Mutations in a minibinder designed against ribosomal protein uL23

The target was the large ribosomal subunit protein uL23 from Clostridium botulinum.

Target sequence: MKLTNYDIIRRPLITEKTMASMADKKYTFVVDIHANKSQIKNAIETIFDVKVEDVKTARIMGKTKRVGVHIGKRPDYKKAIVKLTEDSKTIEFFEGL

Starting binder sequence: HLSEEEREELWEELKEAIRELMRAMEEAEEEHAEFFALFFNRARREGNFRGLRELVRHLEGSSSPRVRRLARRVRELAERLERNQ

Every structure and binding outcome described here was predicted by computation, and none was measured.

The first variant changed H to F at binder position 32, in the loop before helix 2. H32 lay against target Y6 and R10 and hydrogen-bonded to the backbone of target Y6 and I9. The mutation pushed predicted binding sharply downward, and the starting design remained the incumbent, the best design so far. Phenylalanine preserved the packing but made neither hydrogen bond, which suggested that a ring alone was insufficient here.

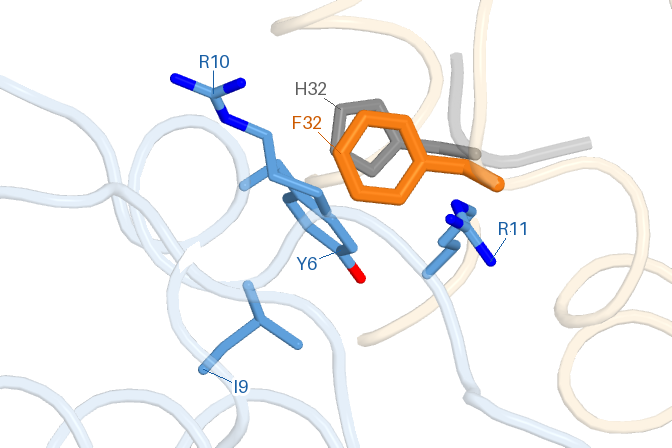
H to F at position 32, with the old side chain gray, the new one orange, and target Y6, I9, R10 and R11 blue. Each close-up shows one of several predicted models, with close polar atoms joined by dashes; the text goes by what most predictions agree on, which may be fewer bonds.

In helix 3, H to Y at position 58 replaced a residue resting on target Y6. The modelled interface was better than the incumbent's, and the mutation was carried forward. Tyrosine still met Y6 and added packing and a hydrogen bond with target D7, probably because its hydroxyl reached farther. This apparently outweighed the loss of contact between binder A37 and target G96, and of the bond from binder R42 to the target T90 backbone.

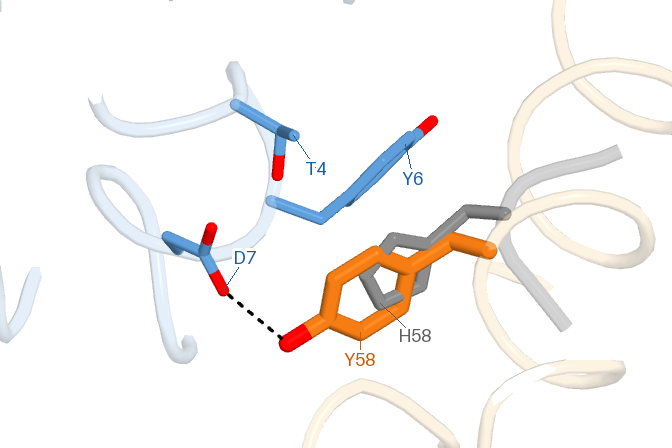
H to Y at position 58, with target T4, Y6 and D7.

On this new incumbent, H to Y at position 32 replaced the histidine bonded to the backbone of target Y6 and I9. Predicted affinity was severely compromised. The variant could not be placed reliably on the target, so no particular contact could be blamed.

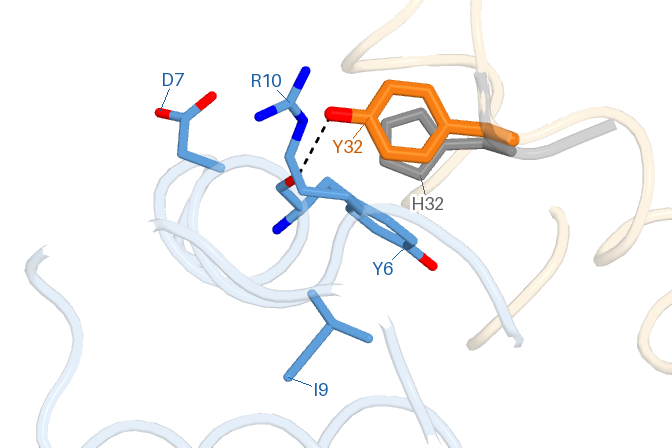
H to Y at position 32, with target Y6, D7, I9 and R10.

H to N at position 32 put a small amide where the ring had met target Y6, I9 and R10. This was expected to leave the binder less able to bind than the incumbent. Asparagine touched Y6 and bonded to the backbone of I9 and R10, including a backbone-to-backbone bond with R10. These bonds seemingly did not make up for the lost Y6 bond and R10 packing.

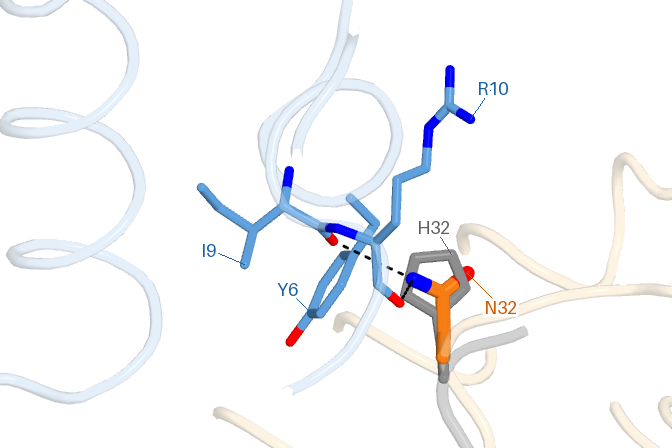
H to N at position 32, with target Y6, I9 and R10.

Y to M at position 58 exchanged the tyrosine contacting target Y6 and D7 for a flexible, nonpolar side chain. The variant's predicted affinity decreased. Methionine retained only the Y6 contact, supporting the idea that tyrosine owed its advantage to D7.

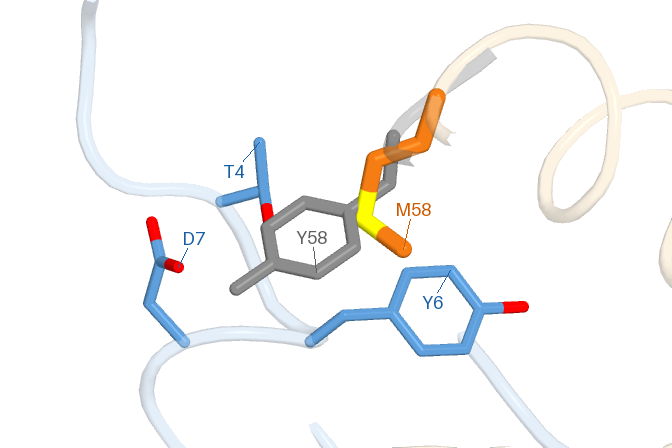
Y to M at position 58, with target T4, Y6 and D7.

In helix 2, F to V at position 39 shortened a side chain seated against target I47 and F48. This pushed computed binding downward. Valine only grazed target Y6 and I47 and was probably too small to cover the hydrophobic patch. New contacts from binder F35, L38 and R42 to target F29, I91 and T90, respectively, did not compensate.

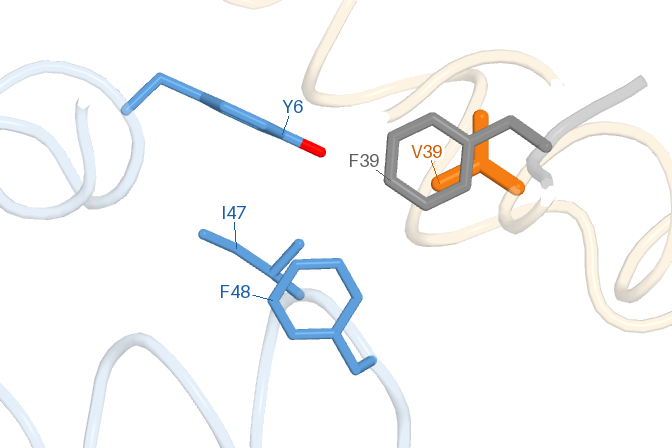
F to V at position 39, with target Y6, I47 and F48.

H to Q at position 32 substituted a flexible amide for the loop histidine that bridged the backbone of target Y6 and I9. The modelled interface was worse than the incumbent's. Glutamine kept the bond to Y6, and the likely cost lay in losing the I9 bond and the ring's packing on target Y6 and R10.

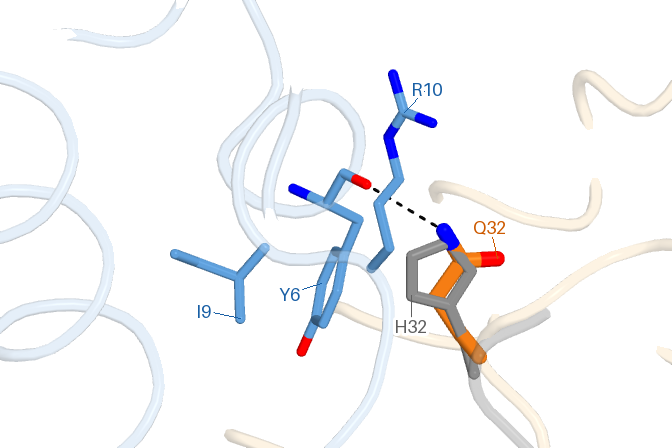
H to Q at position 32, with target Y6, I9 and R10.

H to W at position 32 enlarged the ring that engaged target Y6, I9 and R10. Predicted affinity was greatly compromised. Tryptophan, which also has a ring NH, reproduced both backbone hydrogen bonds and the packing, so the contacts did not explain the result. Its bulk may have been hard to accommodate.

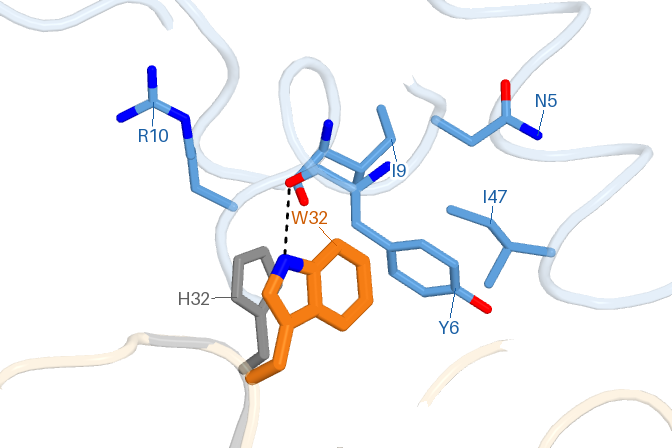
H to W at position 32, with target N5, Y6, I9, R10 and I47.

H to T at position 32 placed a short, branched residue where histidine had touched target Y6, I9 and R10. The binder was predicted to be far less able to bind. Threonine kept only the Y6 packing, and neighboring binder E31 lost its packing and salt bridge with target R10. Taken together, the substitutions suggested that this site needed a compact hydrogen-bond donor still long enough to reach the target backbone.

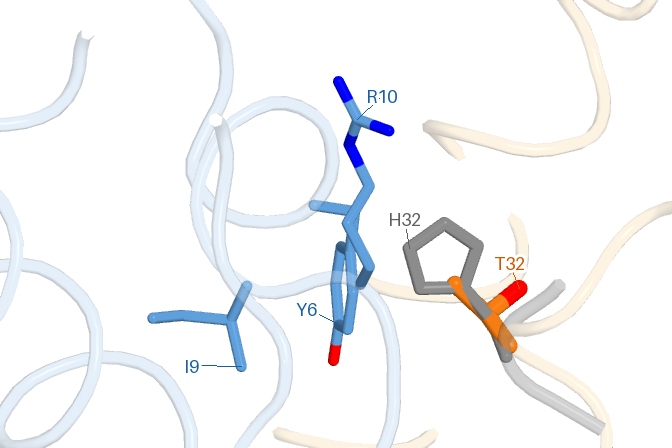
H to T at position 32, with target Y6, I9 and R10.

In helix 3, R to K at position 50 replaced an arginine hydrogen-bonded to the backbone of target T46. Predicted affinity was roughly maintained, and the incumbent kept its arginine. Lysine made the same bond and added a salt bridge to target D49 without evident benefit. Either long, positively charged side chain appeared adequate.

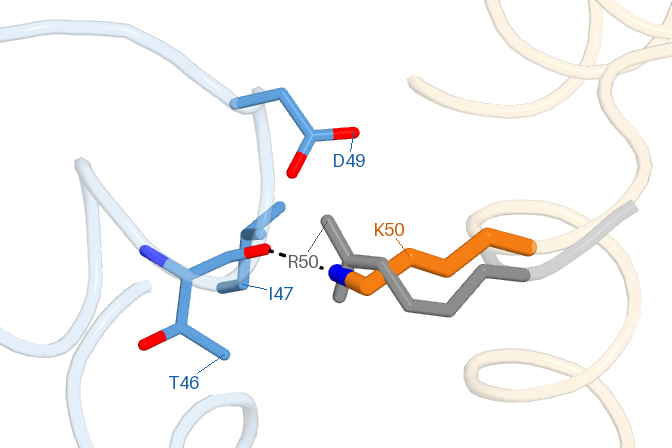
R to K at position 50, with target T46, I47 and D49.

A to L at position 37 enlarged a helix 2 residue that touched target F94 in the incumbent. The mutation drove predicted binding downward. Leucine contacted target F94, E95, G96 and L97, and binder R19 also reached L97. The added contacts did not account for the decline, although a larger residue might have forced the target's C-terminal tail into a less favorable arrangement.

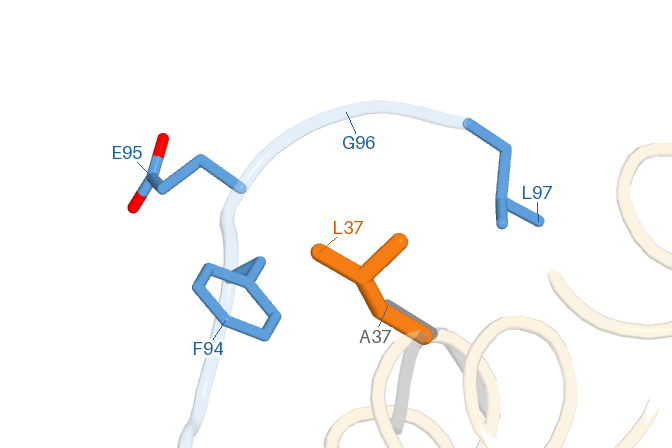
A to L at position 37, with target F94, E95, G96 and L97.

Later in helix 2, R to P at position 45 replaced a residue that only brushed target F94. The computed interface was far worse than the incumbent's, and no dependable bound arrangement emerged. Proline lacks the backbone NH used in helical hydrogen bonding, so distortion of the helix was a likelier cause than loss of that marginal contact.

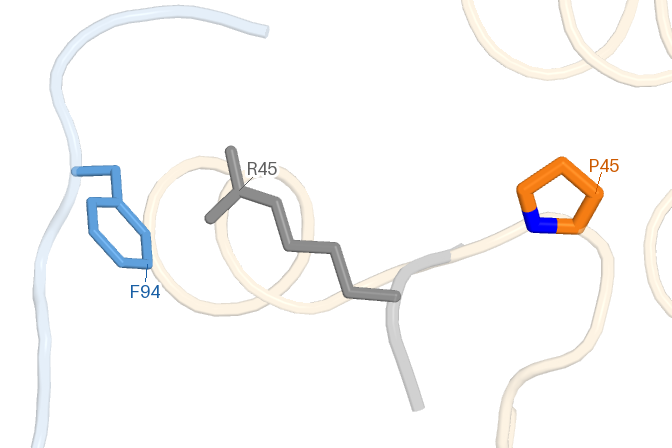
R to P at position 45, overlaid on the incumbent's pose, with target F94.

F to L at position 35, also in helix 2, altered a residue surrounded by target Y6, R10, R11, P12, F48 and F93. Expected affinity was heavily compromised. Leucine held on to the others but lost F48 and F93, suggesting that the full ring was needed to reach these aromatic partners. The decline came despite new packing of binder L38 on target F93 and a bond from the binder G51 backbone to target Y6.

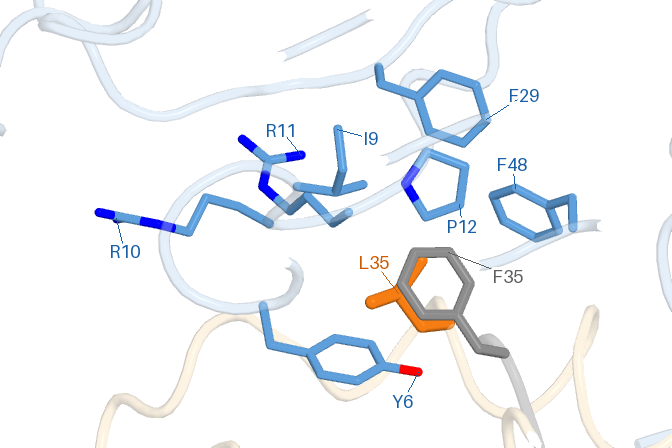
F to L at position 35, with target Y6, I9, R10, R11, P12, F29 and F48.

F to Y at position 39 added a hydroxyl to the ring lying against target I47 and F48. This was expected to leave the binder much less able to bind. Tyrosine hydrogen-bonded to target Y6 but gave up both packing contacts. As with valine, poor coverage of the hydrophobic patch was the likely problem, perhaps worsened by the cost of accommodating a polar group.

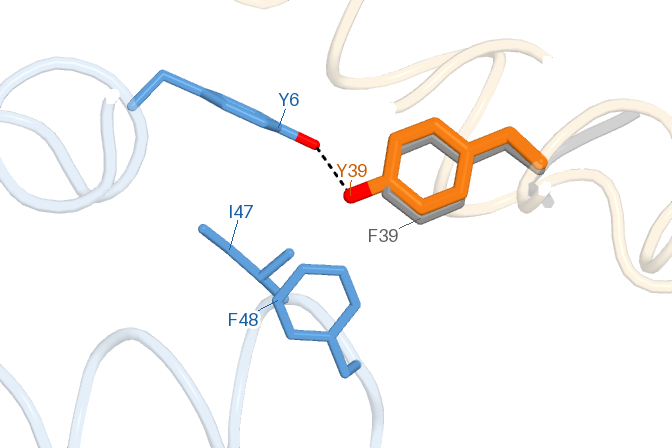
F to Y at position 39, with target Y6, I47 and F48.

Y to T at position 58 swapped the ring contacting target Y6 and D7 for a shorter hydroxyl-bearing side chain. The variant's computed affinity decreased steeply. Threonine made only glancing contact with target T4 and Y6, although binder R42 regained its bond to the target T90 backbone. Losing both D7 and firm Y6 packing plausibly explained why it fared worse than methionine.

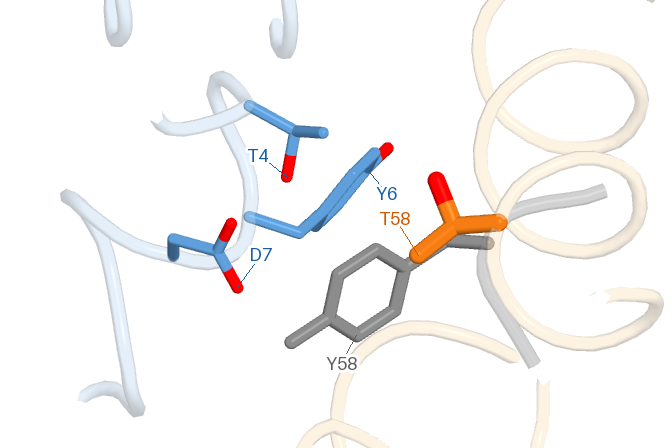
Y to T at position 58, with target T4, Y6 and D7.

In helix 1, K to R at position 15 changed a residue leaning on target L97. Predicted binding essentially did not move, and the mutation was not adopted. Arginine kept the packing and added a hydrogen bond to the L97 backbone, which may have been worth little at a potentially mobile chain end.

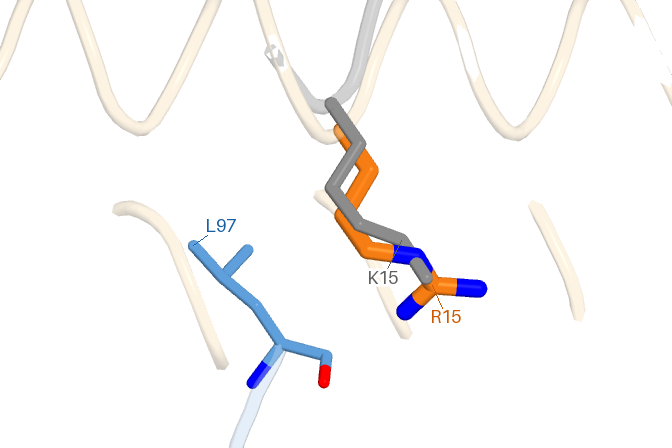
K to R at position 15, with target L97.

R to N at position 50 put a short, neutral amide in place of the arginine bonded to the target T46 backbone. The predicted interface was poorer than the incumbent's. Asparagine found no persistent partner on the target, although binder A37 regained contact with target G96. Since lysine had been tolerated, the missing feature was probably length, positive charge or both.

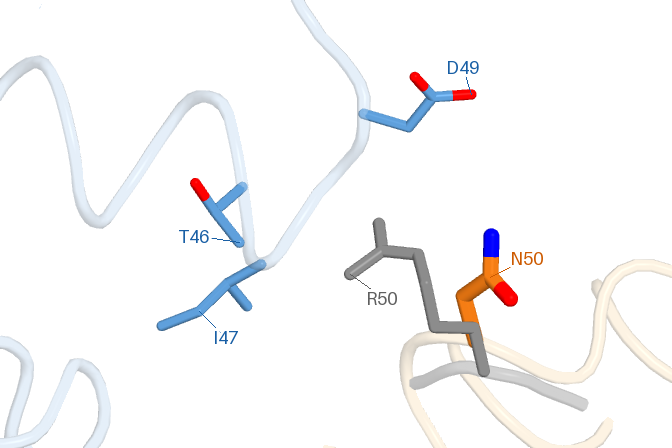
R to N at position 50, with target T46, I47 and D49.

L to V at position 38 trimmed a helix 2 side chain that sat against target F48 and E92. Predicted affinity improved, and this variant became the incumbent. Valine kept both partners and added target I91 and F93. Binder F35 gained target I47, and binder N41 and R42 bonded to the backbone of target E95 and T90, respectively, while binder K15 lost target L97. The smaller residue may have let the target's tail settle closer to the helix.

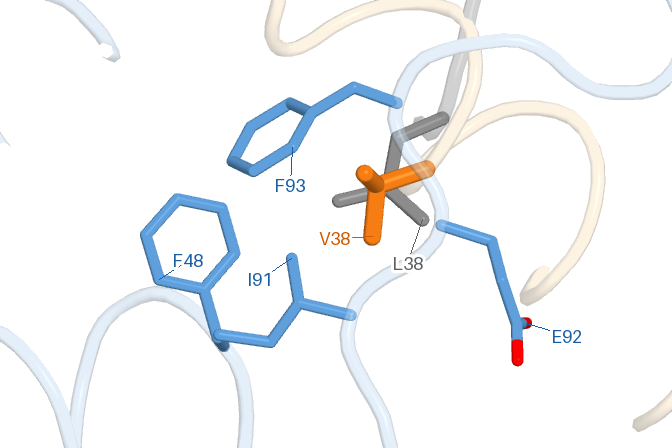
L to V at position 38, with target F48, I91, E92 and F93.

In the loop between helices 2 and 3, N to Y at position 48 replaced a residue in faint contact with target D49. The variant was predicted to be less able to bind than the incumbent. Tyrosine lay against D49 and bonded to the target T46 backbone, while binder K15 and R19 gained target L97. However, binder F35 traded target I47 for F29, binder V38 lost target E92, and binder N41 lost its bond to target E95. These shifts along helix 2 may have outweighed the gains.

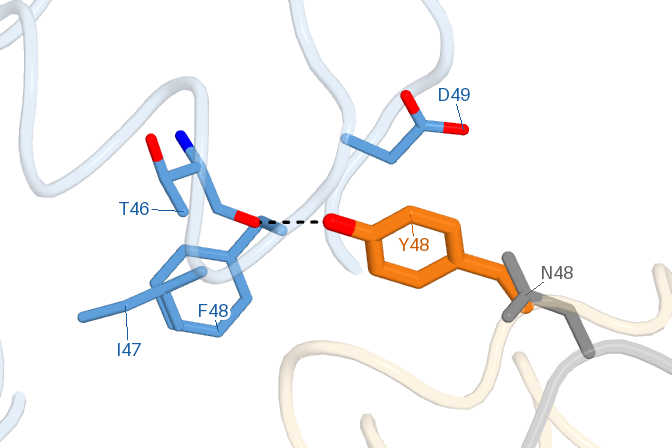
N to Y at position 48, with target T46, I47, F48 and D49.

The best design overall combined H to Y at position 58 with L to V at position 38. Its predicted binding was far better than that of the starting design, and its interface was modelled with confidence.

Final binder sequence: HLSEEEREELWEELKEAIRELMRAMEEAEEEHAEFFAVFFNRARREGNFRGLRELVRYLEGSSSPRVRRLARRVRELAERLERNQ

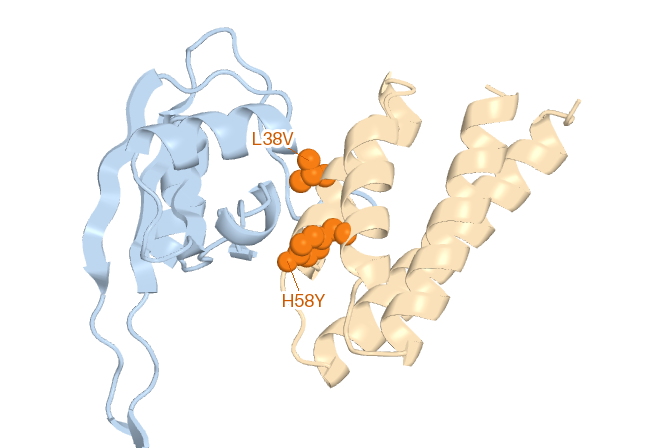
The final complex, with the target pale blue, the binder pale orange, and binder V38 and Y58 as orange spheres.

The predictions favored a binder whose helix 2 presented a closely fitted hydrophobic face to target I47, F48 and F93. That meant phenylalanine at position 35 to span target Y6, P12 and the aromatic residues, phenylalanine at 39 to cover I47 and F48, and the compact valine at 38. Beside this core, they favored histidine at 32 to bond with the backbone of target Y6 and I9, tyrosine at 58 to reach both target Y6 and D7, and arginine or lysine at 50 to reach the target T46 backbone. In the final model, binder E31 formed salt bridges with target R10 and R11, binder R45 with target E95, and binder E46 with target K89, although no variant isolated their value.

The predictions argued against all the replacements tried at binder position 32, smaller side chains at 35, 39, 50 or 58, a hydroxyl on the ring at 39, added bulk at 37 or 48, and proline at 45 in helix 2. Extra contacts at positions 15, 37, 48 and 50 brought no predicted gain, so the fit of each side chain appeared to matter more than how much of the target it touched.